# Editing a nanobody against the diol dehydratase small subunit

Target, the small subunit of a bacterial diol dehydratase: MLRLGGRDQIELNFSRAAEMTKVSDKRLLEMYNALRPYRSSKQELLDIASELDGLGAPICANFVREAAENYERRKKLKGDN

Starting nanobody, numbered sequentially along the chain: QVQLVESGGGLVQAGDSLTLSCAASGRLSDIVYMGWFRQHPGKEREFVASISSTGRVIYYADSVKGRFTISRDDVKNMVYLQMNSLKPEDTAVYYCAAKEGWLGARDAEKYDYWGQGTQVTVSS

All structures and binding outcomes described here came from computation, not from measurement.

## Step 1: T54Y, W102H and L103M

Combining T54Y in CDR2 with W102H and L103M in CDR3 gave a large predicted loss. T54 had hydrogen-bonded to target E51, L103 had touched target A34 and E44, and W102 had lain against target R27, E30, M31, I48, E51 and L52. The variant could not be placed reliably. Shrinking the tryptophan was a plausible but unisolated cause.

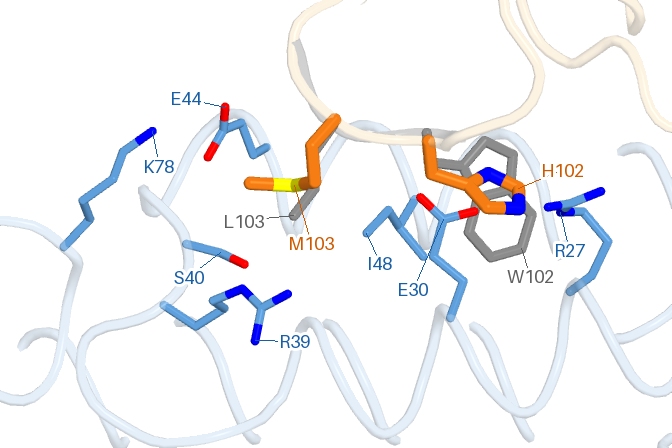
W102H and L103M, overlaid on the parent's pose, near target R27, E30, E44 and I48, with old side chains gray, new ones orange and target residues blue. Only one of the repeated predictions is pictured each time, with dashes for its possible hydrogen bonds; the description keeps to bonds found in a majority of the models.

## Step 2: G101S

G101S in CDR3 was expected to enhance affinity and was carried forward. Both glycine and serine only grazed target R27 and E30, and the binder lost some packing on target K26 and L55, so contacts did not explain the gain. Serine may have steadied the loop.

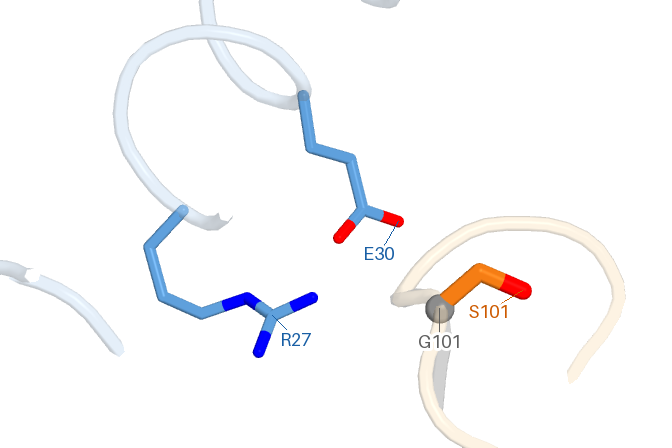
G101S beside target R27 and E30.

## Step 3: E100D and W102F

With E100D and W102F in CDR3, computed binding went down sharply. E100 had formed a salt bridge with target K26, while W102 had provided broad packing. No dependable pose emerged. Both replacements kept the chemical class but reduced the size, and either could have mattered.

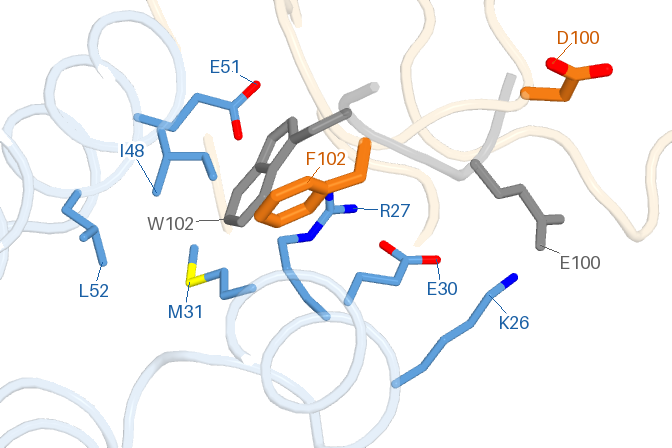
W102F and E100D with target K26, R27, M31, I48 and L52.

## Step 4: V32A, G55A and L103M

The modelled interface improved with V32A in CDR1, G55A in CDR2 and L103M, and this design became the parent. A32 eased away from target R27, which gained a backbone hydrogen bond with binder D30. M103 kept contact with target E44 and traded target A34 and R39 for S40. Position 55 had no lasting contact before or after. No single edit could be credited.

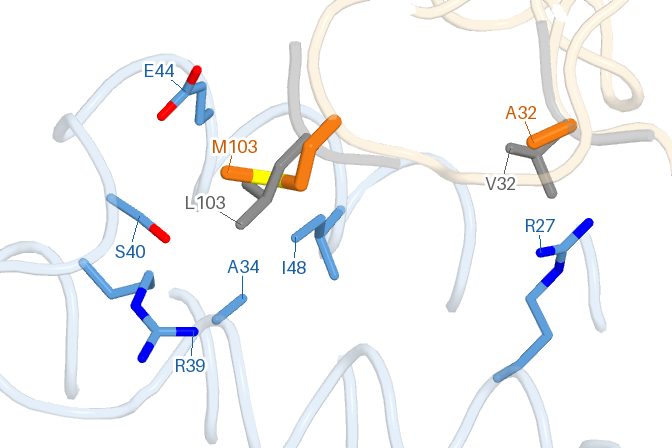
L103M and V32A near target R27, S40 and E44.

## Step 5: S101K

The S101K variant was predicted to bind far more weakly. Serine had scarcely met target R27 and E30, and lysine left no trustworthy pose to inspect. A long, positive side chain may have fitted poorly so near the target's arginine.

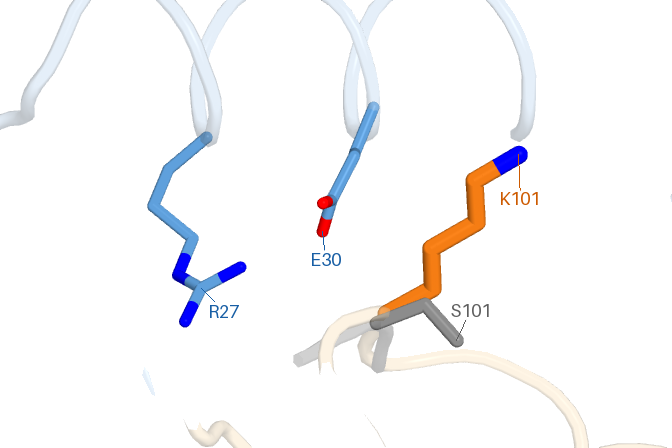
S101K beside target R27 and E30.

## Step 6: T54N and E100D

T54N with E100D was expected to reduce affinity greatly. N54 retained a hydrogen bond to target E51 but lost threonine's backbone bond and its packing on target E51 and G54. D100 preserved the salt bridge to target K26, making position 54 the likelier source of the loss.

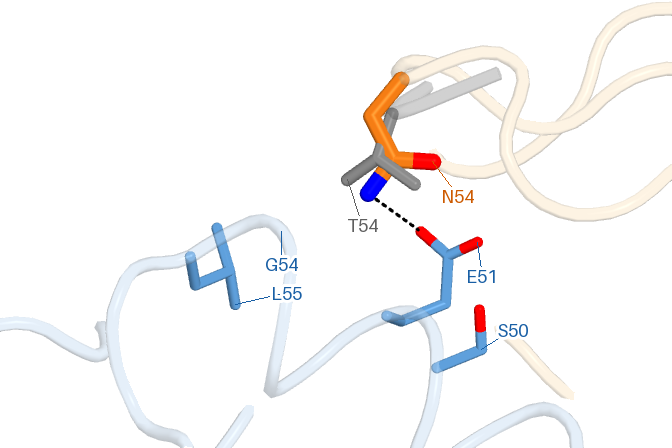
T54N near target E51, G54 and L55.

## Step 7: M34D, R56I and V57A

A large predicted loss followed M34D in CDR1 with R56I and V57A in CDR2. I56 kept target S50 but gave up target D53 and G54, A57 still touched target D47, and T54 lost its backbone bond to target E51. Position 34 made no sustained contact, but it usually faces the nanobody's core, where a charge could disturb the fold.

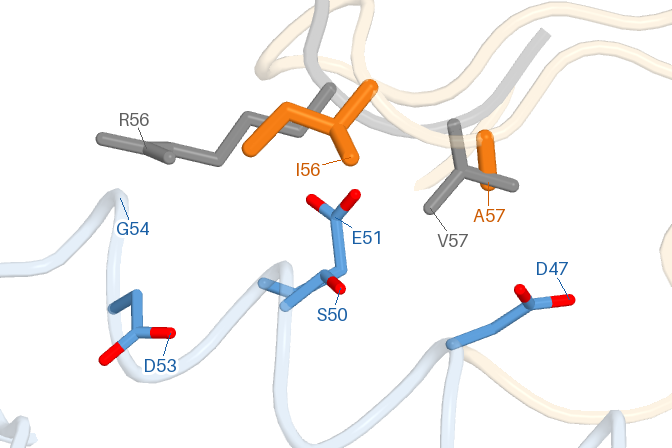
R56I and V57A with target D47, S50, D53 and G54.

## Step 8: E100W and S101K

Computed binding went down with E100W and S101K. W100 rested on target K26 and kept the backbone bond to target R27, but a neutral ring could not form the salt bridge. K101 touched target E30. Lysine had already been unfavorable alone, so the tryptophan's share was unclear.

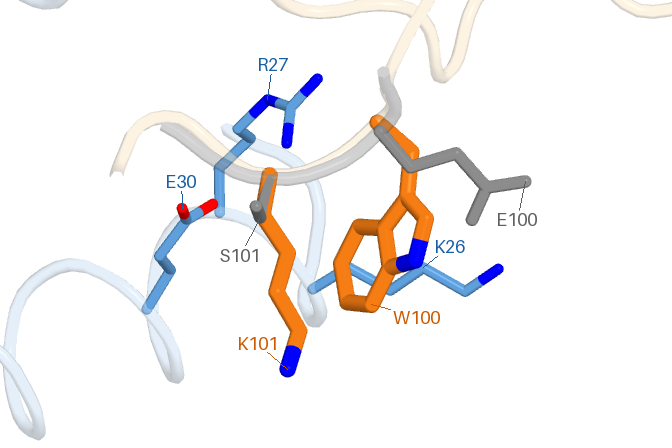
E100W and S101K near target K26, R27 and E30.

## Step 9: R56S

R56S left predicted affinity about the same, and the parent was retained. Serine stayed on target S50 but no longer reached target D53 or G54, while binder S53 gained hydrogen bonding to target E51. Arginine's extra contacts were apparently dispensable or compensated.

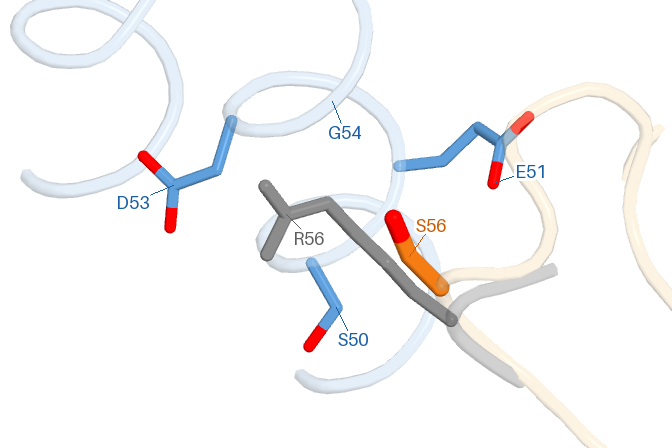
R56S with target S50, D53 and G54.

## Step 10: S53F and S101R

The modelled interface deteriorated badly with S53F in CDR2 and S101R. The binder shifted, and position 53 went from grazing target E51 to lying against target R73. R101 found no stable partner, and Y59 lost its packing on target D47. Either enlarged side chain might have displaced the binder.

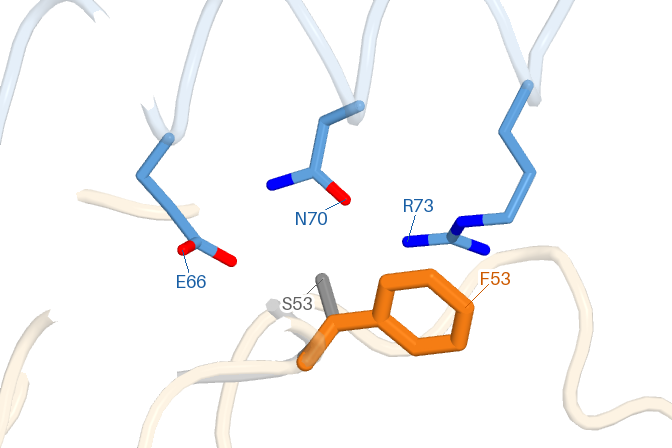
S53F near target E66, N70 and R73, with the old binder overlaid on the new pose.

## Step 11: Y33F

Y33F in CDR1 was expected to reduce affinity sharply. Tyrosine's faint contact with target D47 disappeared, as did the packing of Y59 on that residue. These small changes hardly explained the size of the loss, although the hydroxyl may have helped organize this polar patch.

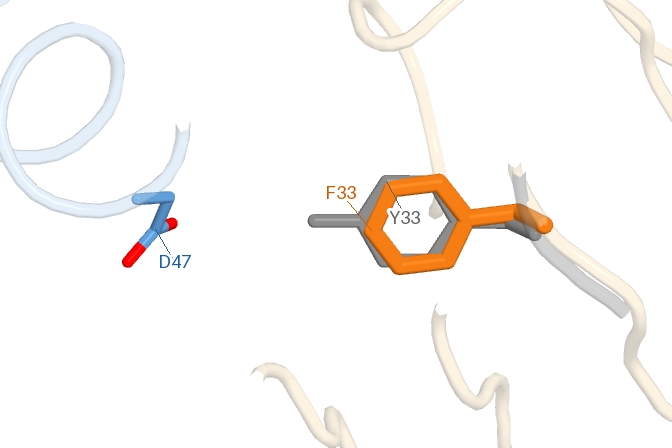
Y33F beside target D47.

## Step 12: R56H and M103K

R56H with M103K brought a predicted gain, giving a new parent. Methionine had only packed against target S40 and E44. Lysine formed a salt bridge with target E44, hydrogen-bonded to target S40 and the backbone of R39, and touched target A34. H56 kept target S50 and G54 but not D53, and binder S53 gained hydrogen bonding to target E51. Lysine's polar network was the likely contributor, though it was not tested alone.

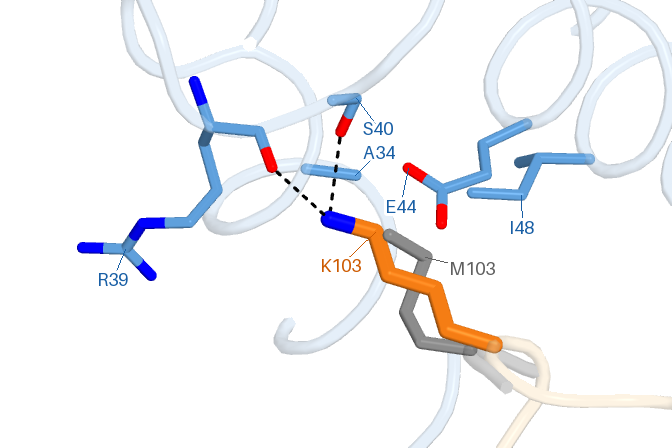
M103K with target A34, R39, S40 and E44.

## Step 13: S53F

With S53F alone, the binder was predicted to bind much more weakly. Serine's hydrogen bonding to target E51 vanished, and neighboring T54 lost its backbone bond and packing there. New contacts, from Y33 to target E51 and D30 to target K26, did not compensate. The nonpolar ring probably unsettled CDR2's hold on the glutamate.

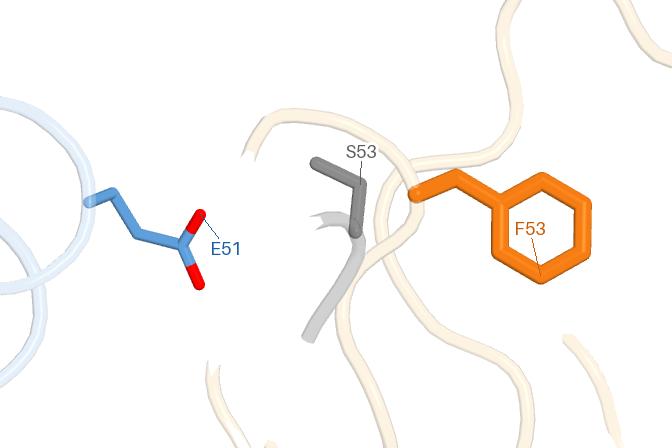
S53F beside target E51.

## Step 14: S53R

Computed binding was essentially unchanged by S53R, which was not adopted. Arginine lost serine's side-chain bond to target E51 but kept the backbone bond. Size alone therefore seemed not to explain step 13, since this long, flexible, polar residue was accommodated.

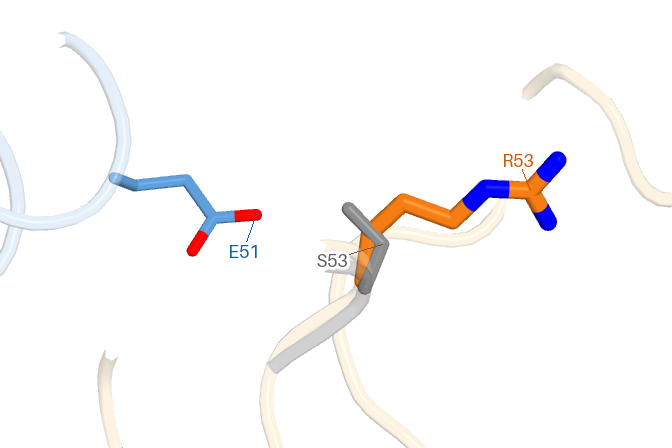
S53R beside target E51.

## Step 15: S52Y and K103R

S52Y in CDR2 with K103R produced a large predicted loss. S52 had hydrogen-bonded to target E51, and K103 had engaged target R39, S40 and E44. The variant had no credible placement. Tyrosine may have crowded CDR2, or arginine's broader tip may have fitted poorly despite keeping the charge.

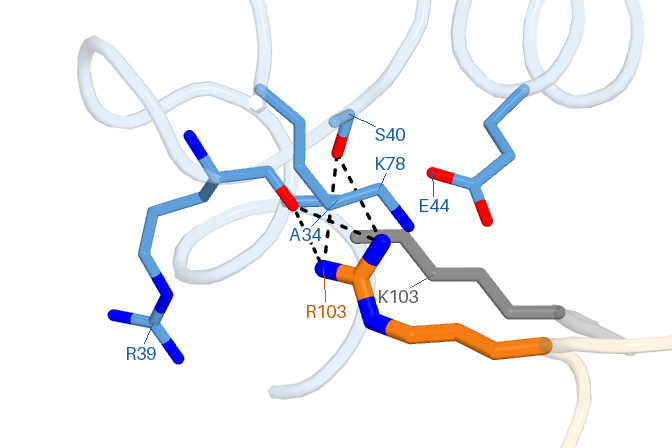
K103R near target R39, S40 and E44.

## Step 16: A32P and K103I

The modelled interface deteriorated with A32P and K103I. Proline pressed closer to target R27, and D30 lost its backbone bond there. Isoleucine still touched target E44 but could supply neither the salt bridge nor lysine's hydrogen bonds. Both changes could have contributed.

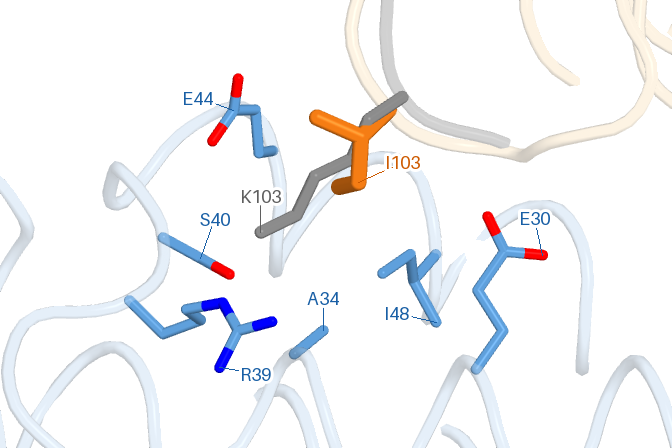
K103I near target A34, R39, S40 and E44.

## Step 17: Y59F and E100D

Y59F in CDR2 with E100D made no appreciable difference to predicted affinity, so the parent stood. F59 lost the hydrogen bond and most contact with target D47, while D100 maintained the salt bridge to target K26. Aspartate's tolerance here pointed toward W102F and T54N as the costly edits in steps 3 and 6.

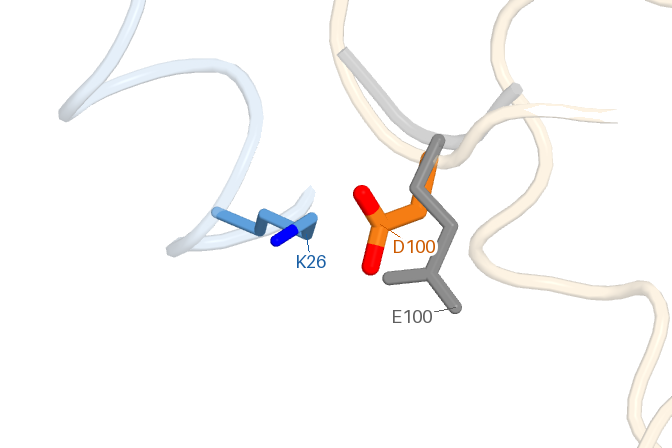
E100D beside target K26.

## Step 18: S52G and T54N

Computed binding fell steeply with S52G and T54N. Glycine removed position 52's hydrogen bond to target E51, and binder S53 lost its bonds there too. N54 reproduced threonine's contacts this time, so the missing serine was the more visible cause, though not an isolated one.

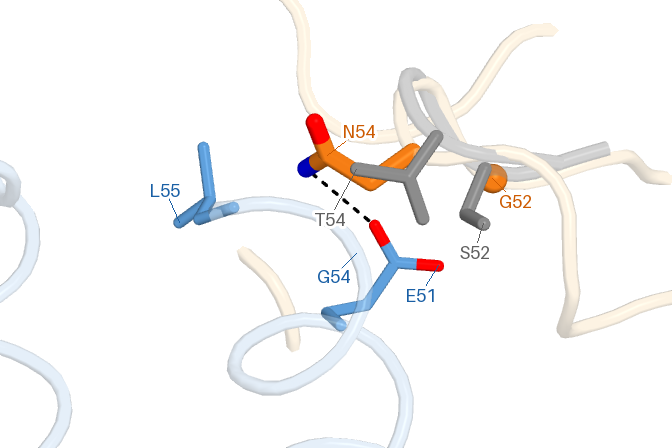
T54N and S52G with target E51, G54 and L55.

## Step 19: S52G and K103F

S52G with K103F was expected to reduce affinity substantially. Position 52 again lost its bond to target E51, although H56 and V57 gained backbone bonds there. F103 lay against target A34, E44 and I48, but this added packing apparently could not replace the lost polar interactions.

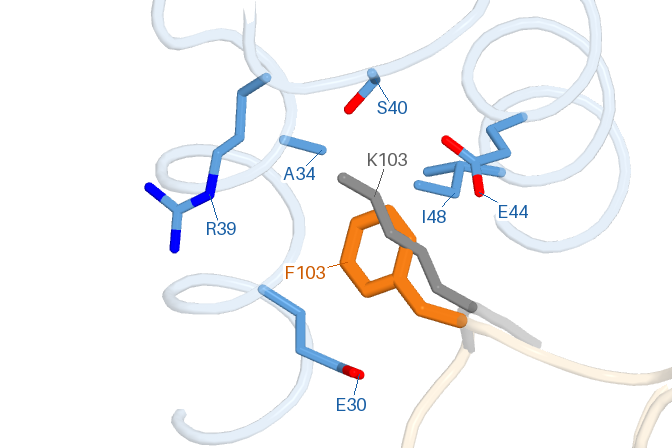
K103F near target A34, E44 and I48.

## The resulting design

The best design came from step 12 and carried V32A, G55A, R56H, G101S and L103K relative to the start. It was predicted to bind far more tightly, with a confidently modelled interface.

Final sequence: QVQLVESGGGLVQAGDSLTLSCAASGRLSDIAYMGWFRQHPGKEREFVASISSTAHVIYYADSVKGRFTISRDDVKNMVYLQMNSLKPEDTAVYYCAAKESWKGARDAEKYDYWGQGTQVTVSS

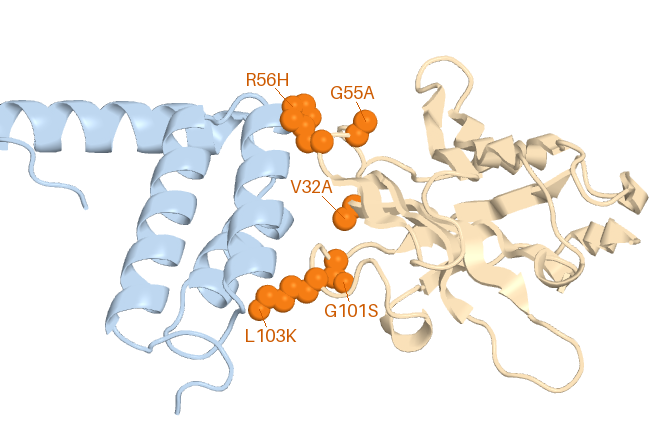
The final complex, with the target pale blue, the binder pale orange and side chains that differ from the start as orange spheres.

## What this target wants from a binder

In CDR3, the predictions favored W102 spread across the target's helical surface around M31, I48 and L52, with complementary charges on either side: glutamate or aspartate at 100 for target K26, and lysine at 103 for target E44, S40 and the R39 backbone. Serine suited position 101.

In CDR2, they favored small hydroxyl-bearing residues, S52, S53 and T54, gathered around target E51, although arginine was tolerated at 53. Position 56 was more permissive, and the hydroxyl of Y59 appeared dispensable. In CDR1, they favored keeping Y33, and the best design paired a small A32 with a backbone bond from D30 to target R27.

The clearest edits to avoid, each a large predicted loss alone, were Y33F, S53F and S101K. Replacing S52, T54 or W102, exchanging K103, or putting a charge at 34 also accompanied predicted losses, but only in combination with other edits.